# Substitutions in a nanobody against a DUF493 domain-containing protein

The target was a DUF493 domain-containing protein from Bacteroidota: MAPSKIPSSDNQEWWDDFKNLLEDQYDFPSLYLFKFIAPKEQMADLKEVFIGNDINVKASSKGKYQSVTSRILVDSSQEIIDIYQRAGSIEGVISL

The starting nanobody, numbered sequentially along its chain, was: EVQLVESGGGLVQAGGSLRLSCVASGIISDDDILAWYRQPPGNERDWVATIVGDLIFYADSVKGRFTVSRDNAKNTLYLQMNSLEPEDTATYYCWDYRRKIWGQGTLVTVSS

A model of the two together, with the target as the first chain:
């Protein structure tokens, strides 16, 4: 399960626990579904996290937020963590 | 300071329905990111659904059974819960991502 608030990459204990959870729940390679919401101003940065992967982008009408959905065949738990940490470094990004 | 107040919880038979309300003491708009969470007895809070503008996202466990809506004129967020199961038993909370405030919660108990 994705975190609702993405912890700082410096929170090593939290990320180690998350990695163990992922390794308990998945046999890699595996499909993993990423969903994020971001202010539209941050969408270029968020899309860059997913370069090379198909994404689905939806924008709120009149609102200032957009969502990115991507189903990625990941080779390891670390690949999932890397994506969350890169997305979490972007101001205002919320994981779902 | 804005407060969130949930209501509408109660005891219901499996297969039944409930509508929860979350009333904000301040103005809410399409730019607010609002969510429903739930905390089953003895467990951590789990995400249920999020709404921002006309975008609505659901946890897989509730998709197709729960519907979120918002009435900005009433500063109210709703959660319509249908086809309730005993596993839906929890205290339901609304959450405002921007203001980082929780409501007090409303208890939903689903009996088999």
């Amino acid at each position: 399960m994705a975190p609702s608030k993405i912890p700082s990459s410096d929170n090593q204990e939290w990320w180690d626990d998350f990695k163990n959870l992922l390794e308990d729940q998945y046999d890699f390679p595996s499909l993993y579904l990423f969903k994020f919401i971001a202010p539209k101003e941050q969408m270029a940065d968020l899309k860059e996290v997913f370069i090379g992967n198909d994404i689905n982008v939806k924008a709120s009408s009149k609102g200032k937020y957009q969502s990115v959905t991507s189903r990625i065949l990941v080779d390891s738990s670390q690949e999932i963590i890397d994506i969350y940490q890169r997305a979490g470094s972007i101001e205002g990004v919320i994981s779902l | 300071e804005v407060q969130l107040v949930e209501s509408g919880g109660g005891l219901v038979q499996a297969g039944g329905s409930l509508r929860l309300s979350c009333v904000a003491s301040g103005i809410i708009s399409d730019d607010d990111i609002l969510a429903w969470y739930r905390q089953p007895p003895g467990n951590e809070r789990d995400w249920v659904a999020t709404i921002v503008g006309d975008l609505i996202f659901y946890a897989d466990s509730v998709k197709g059974r729960f519907t979120v809506s918002r009435d900005n004129a009433k500063n109210t967020l709703y959660l319509q819960m249908n086809s309730l199961e005993p596993e839906d038993t929890a205290t339901y909370y609304c959450w405002d991502y921007r203001r980082k405030i929780w409501g007090q919660g409303t208890l939903v108990t689903v009996s088999s």

Every structure and binding effect described here was computed, and none was measured.

## CDR2 and the target's strands

The first round put isoleucine in place of Phe57, a CDR2 residue that rested against the target's Ile37, Ser67 and Leu96. This was predicted to strengthen binding, and the variant became the working design. Isoleucine kept the Ser67 and Leu96 contacts. Although a few contacts disappeared, the binder's Trp47 reached target Lys35, and the backbone of binder Ile56 hydrogen-bonded to target Lys58. The smaller side chain may have let its neighbors settle closer.

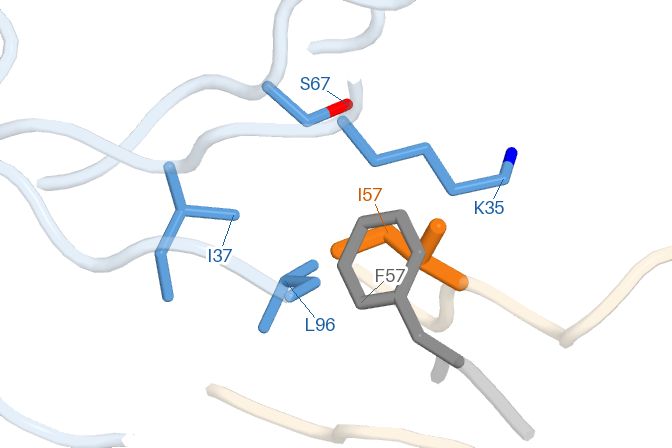
Isoleucine (orange) in place of Phe57 (gray), with target Lys35, Ile37, Ser67 and Leu96 in blue. Throughout, dashed lines are the polar contacts of just the one model drawn; the discussion ignores those that don't recur across predictions.

## The loops around target Tyr65 and Ile94

Next, in CDR1, came glutamate in place of both Asp31 and Ile33. Asp31 had formed a salt bridge with target Lys64, while Ile33 touched target Ile37 and Tyr65. The pair was computed to be strongly unfavorable and was dropped. No reliable bound arrangement emerged, perhaps because a charge at position 33 suited those nonpolar surfaces poorly.

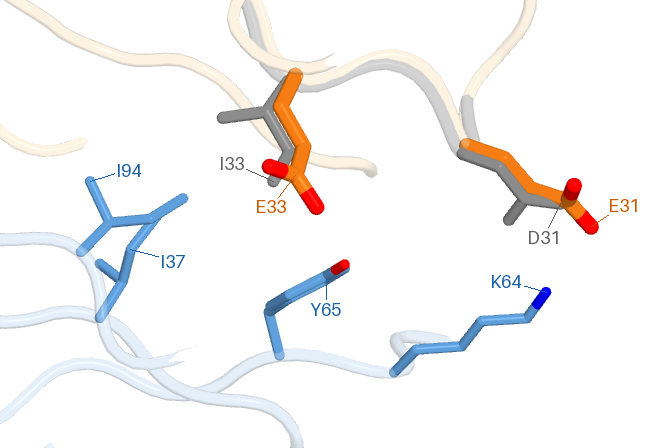
Glutamate in place of Ile33 and Asp31, overlaid on the earlier pose with target Ile37, Lys64, Tyr65 and Ile94.

Round three combined glutamate in place of Asp31, the partner of target Lys64, with phenylalanine in place of Leu55. That CDR2 leucine sat among target Lys58, Ala59, Tyr65 and Gln66. Predicted binding weakened sharply, and the nanobody could not be placed with confidence. The ring may have been too bulky, though its effect was not isolated.

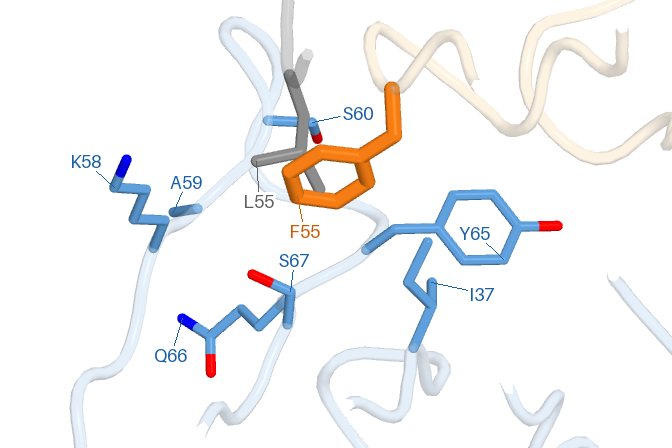
Phenylalanine in place of Leu55, among target residues including Lys58, Ala59, Tyr65 and Gln66.

The fourth round tried histidine in place of Ile33, which lay against target Ile37 and Tyr65, and asparagine in place of Asp54, which touched target Ser60. This was predicted to weaken binding greatly, leaving no dependable complex to inspect. Either the added polarity at 33 or the lost charge at 54 could have mattered.

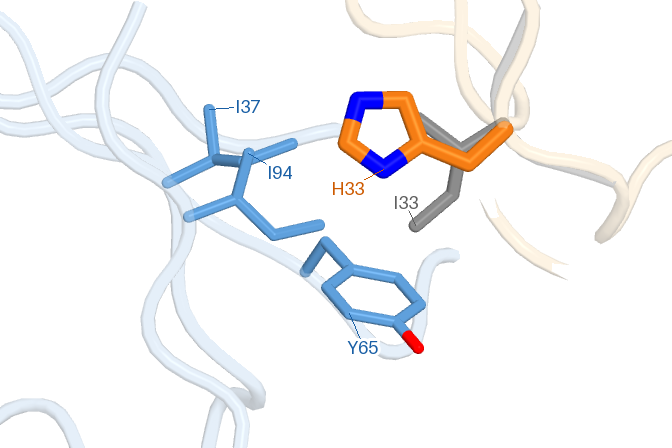
Histidine in place of Ile33, overlaid on the earlier pose with target Ile37, Tyr65 and Ile94.

Then came valine in place of Leu55, beside target Lys58 and Tyr65, and glutamine in place of Tyr97, a CDR3 residue touching target Ser4 and Ile94. The computed effect was very unfavorable, and the binding geometry was uncertain. Both substitutions removed nonpolar surface, which plausibly loosened the fit.

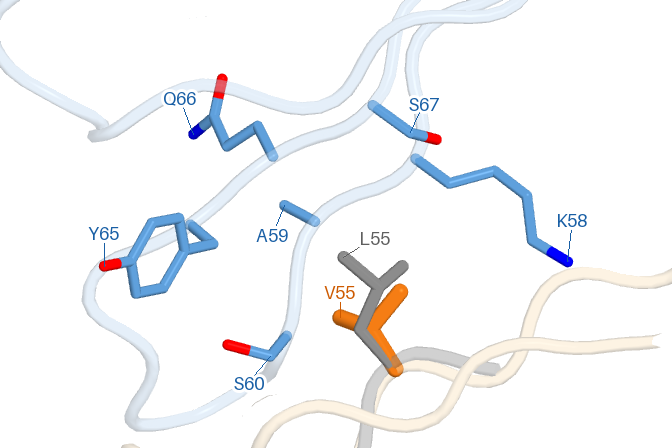
Valine in place of Leu55, overlaid on the earlier pose near target Lys58, Ala59, Tyr65 and Gln66.

Round six put asparagine in place of Asp54, next to target Ser60, and lysine in place of Tyr97, next to target Ser4 and Ile94. Together they were predicted to weaken binding severely, with no trustworthy pose. Lysine would seem a poor partner for Ile94, but asparagine at 54 had now appeared in two unfavorable pairs and also remained suspect.

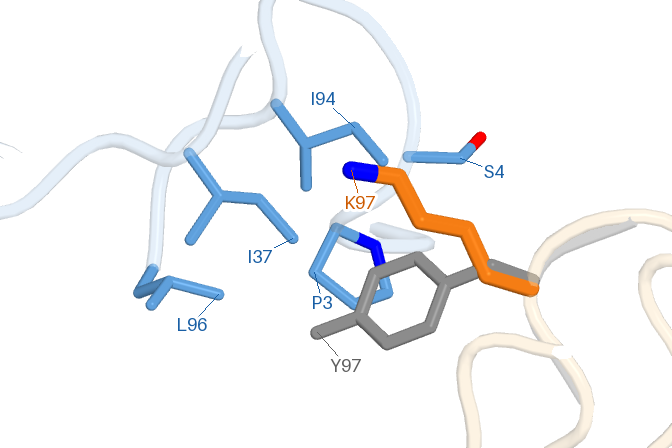
Lysine in place of Tyr97, overlaid on the earlier pose near target Ser4, Ile94 and Leu96.

Round seven made a single substitution, serine in place of Leu55, in the niche lined by target Lys58, Ala59, Tyr65 and Gln66. It was computed to be highly unfavorable, and no convincing complex formed. Here the loss belonged to one position. A small polar side chain probably could not replace leucine's packing against the tyrosine ring and neighboring carbon atoms. The working design still carried only the isoleucine from round one.

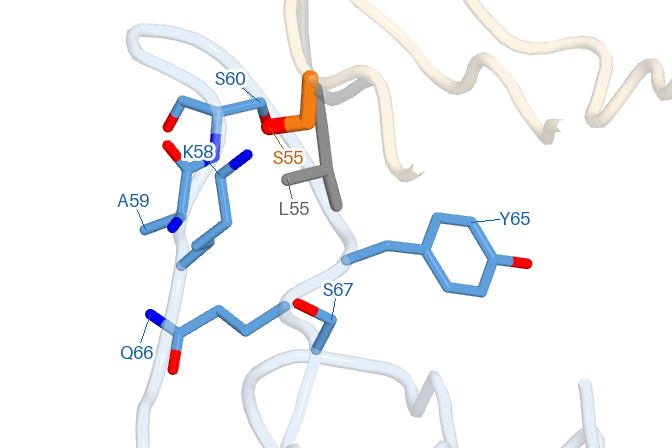
Serine in place of Leu55, overlaid on the earlier pose near target Lys58, Ala59, Tyr65 and Gln66.

## The target's Ser60 loop

Round eight introduced threonine in place of Asp32 in CDR1 and glutamine in place of Gly53 in CDR2. Neither old residue had a consistent contact with the target. The pair was predicted to strengthen binding, and both entered the working design. Gln53 hydrogen-bonded to target Ser60 and leaned on target Tyr65, while Thr32 found no lasting partner. Glutamine's reach and polar tip offered the likelier explanation, although contacts also shifted elsewhere and threonine could have helped indirectly.

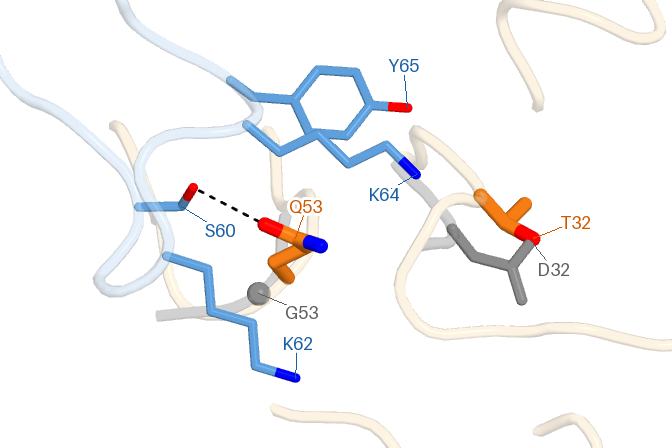
Glutamine in place of Gly53 and threonine in place of Asp32, with target Ser60, Lys62, Lys64 and Tyr65.

## The target's C-terminus and Lys35

The ninth round tested leucine in place of Tyr97, whose ring now touched only target Ile94. This was computed to be strongly unfavorable. Leucine still reached Ile94 and added target Ser4, but the binder's Ile33, Tyr37 and Lys100 lost their respective contacts with target Ile94, Ser4 and Lys5. A new salt bridge from binder Asp60 to target Lys35 did not compensate. The tyrosine may have supported the packing around it.

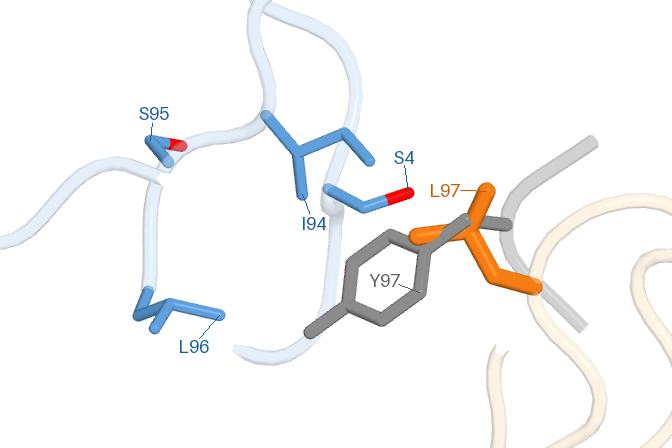
Leucine in place of Tyr97, with target Ser4, Ile94, Ser95 and Leu96.

Round ten brought threonine in place of Ser29, a CDR1 residue with no stable target contact, and glutamate in place of Ile57, which touched target Ser67 and Leu96. The computed effect was favorable, and both were carried forward. Glu57 kept those contacts, hydrogen-bonded to Ser67, lay against target Lys58 and formed a salt bridge with target Lys35. Thr29 remained unengaged. Glutamate probably suited a spot where its carbon chain could pack while its charge met a lysine, though it was never tested alone.

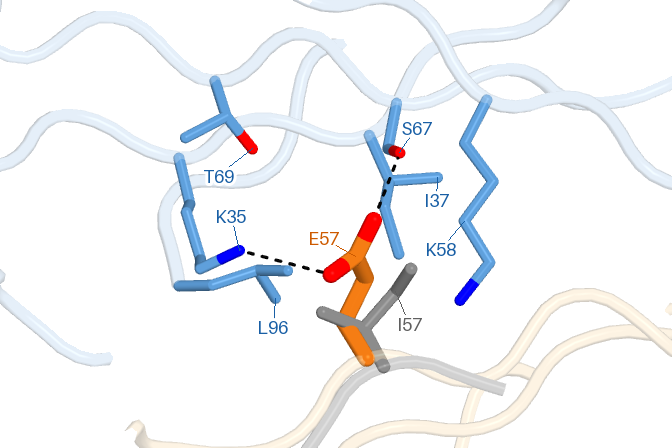
Glutamate in place of Ile57, with target Lys35, Ile37, Lys58, Ser67, Thr69 and Leu96.

## The surface from target Lys58 to Tyr65

Round eleven put serine in place of Gln53, which hydrogen-bonded to target Ser60 and now rested on target Lys64 and Tyr65. Predicted binding was essentially unchanged, so glutamine stayed. Serine only grazed Ser60, suggesting that glutamine's contacts were worth less than they appeared.

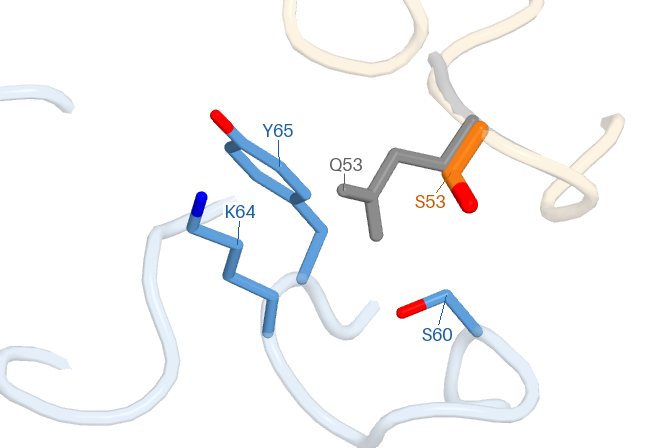
Serine in place of Gln53, with target Ser60, Lys64 and Tyr65.

Next were glutamate in place of Asp31, still paired with target Lys64, and leucine in place of Val52, a CDR2 residue against target Ile37 and Tyr65. The combination was predicted to weaken binding and was set aside. Glu31 kept the salt bridge and added a hydrogen bond to Tyr65, but both Leu52 and the binder's Thr50 were out of contact with Ile37. The longer leucine may have disturbed a snug hydrophobic fit.

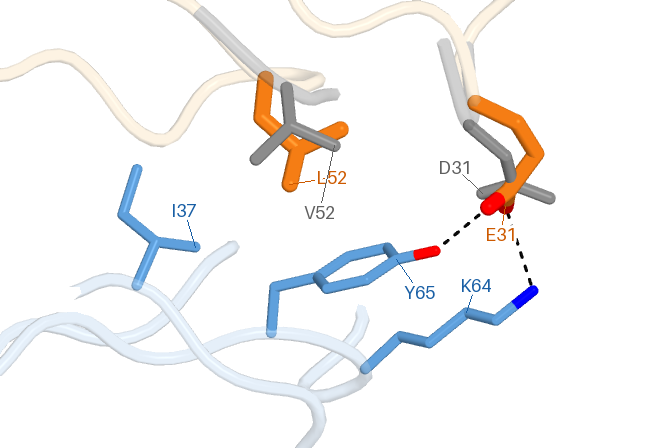
Glutamate in place of Asp31 and leucine in place of Val52, with target Ile37, Lys64 and Tyr65.

Round thirteen paired leucine in place of Ile56, whose backbone hydrogen-bonded to target Lys58, with asparagine in place of Arg98, a CDR3 residue that just brushed target Tyr65. The result was computed to be about neutral, and neither was kept. The hydrogen bond survived, presumably because it needed only the main chain, and Asn98 made no persistent contact.

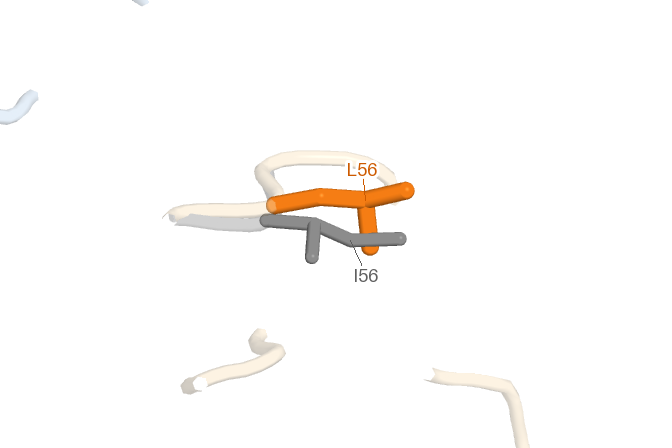
Leucine in place of Ile56, with no target residue near enough to be drawn.

The following round put glycine in place of Ile33, now against target Ile94, and histidine in place of Gln53, beside target Ser60, Lys64 and Tyr65. Binding was predicted to weaken drastically, and no reliable pose was found. Since position 53 had tolerated serine, stripping away the hydrophobic side chain at 33 seemed the likelier cause, although histidine might also have fitted badly.

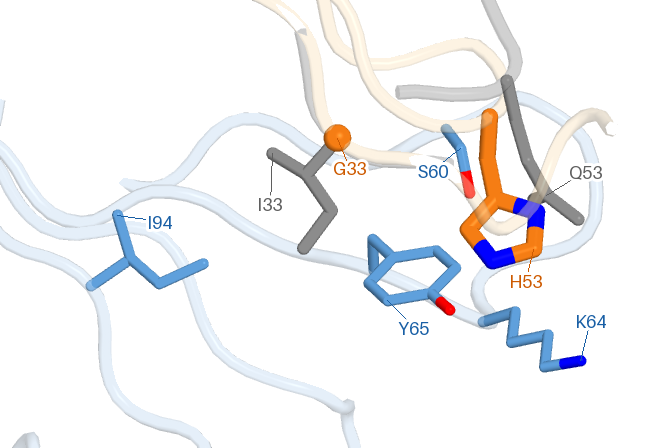
Histidine in place of Gln53 and glycine in place of Ile33, overlaid on the earlier pose with target Ser60, Lys64, Tyr65 and Ile94.

Round fifteen tried glutamate in place of Gln53, the partner of target Ser60, with asparagine in place of Arg98, at the fringe of target Tyr65. This made little difference to predicted binding, and the working design stood. Glu53 preserved the hydrogen bond and the packing on target Lys64 and Tyr65, probably because it resembled glutamine in shape. Its charge brought no evident gain.

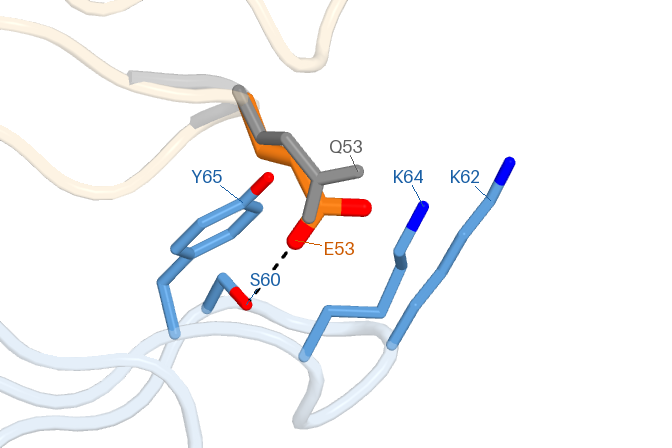
Glutamate in place of Gln53, with target Ser60, Lys62, Lys64 and Tyr65.

Round sixteen introduced proline in place of Leu55 and tryptophan in place of Tyr97. The leucine now nestled among target Ile37, Lys58, Ala59, Ser60, Tyr65 and Gln66, and the tyrosine lay against target Ile94 and Leu96. The pair was computed to be very unfavorable, with no well-defined complex. Proline may have distorted CDR2, or tryptophan may have crowded the target's C-terminus.

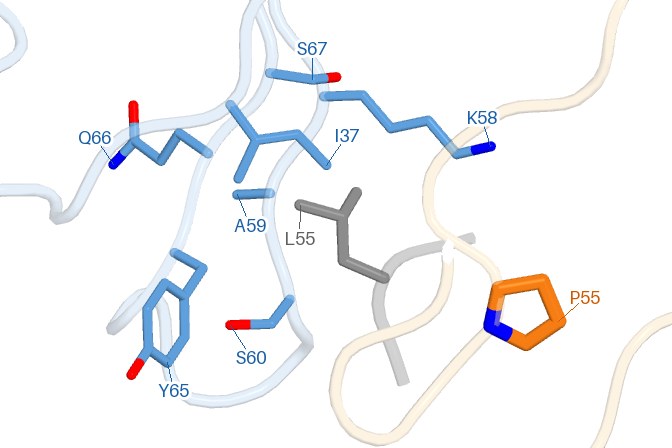
Proline in place of Leu55, overlaid on the earlier pose near target Ile37, Lys58, Ala59, Ser60, Tyr65 and Gln66.

## The whole interface

The working design from round ten was the best overall, with binding predicted to be much stronger than at the start. It carried Thr29, Thr32, Gln53 and Glu57: EVQLVESGGGLVQAGGSLRLSCVASGIITDDTILAWYRQPPGNERDWVATIVQDLIEYADSVKGRFTVSRDNAKNTLYLQMNSLEPEDTATYYCWDYRRKIWGQGTLVTVSS

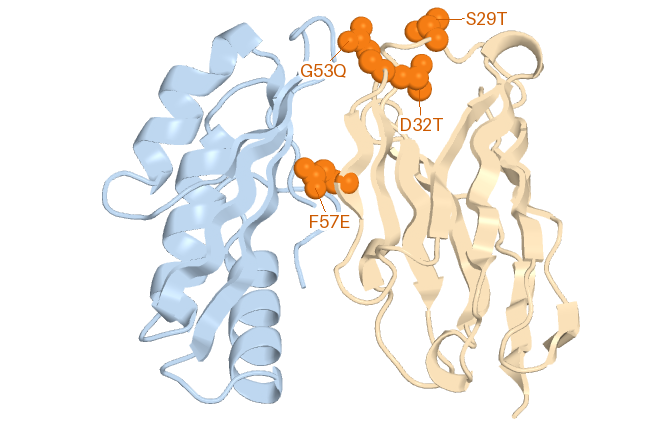
The final complex, with the target in pale blue, the binder in pale orange and the side chains that differ from the start as orange spheres.

The predictions favored a closely fitted hydrophobic center built largely from CDR2. The binder's Leu55 and Val52 covered target Ile37 and Tyr65, while its Ile33, Tyr97 and framework Trp47 covered the patch formed by target Ile94 and Leu96. Leucine at 55 and tyrosine at 97 had the firmest support, from single substitutions. The case for isoleucine at 33 and compact valine at 52 rested on pairs.

Around that center, the predictions favored acidic and polar partners: glutamate at binder position 57 for target Lys35 and Ser67, alongside the retained aspartates at 31 for target Lys64 and at 54 for target Ser61. Binder position 53 accepted glutamine, serine or glutamate, and positions 56 and 98 tolerated the substitutions tried. The changes to avoid, by these predictions, were shrinking or reshaping Leu55, giving up the ring of Tyr97 and, less certainly, enlarging Val52 or putting a polar residue or glycine at 33.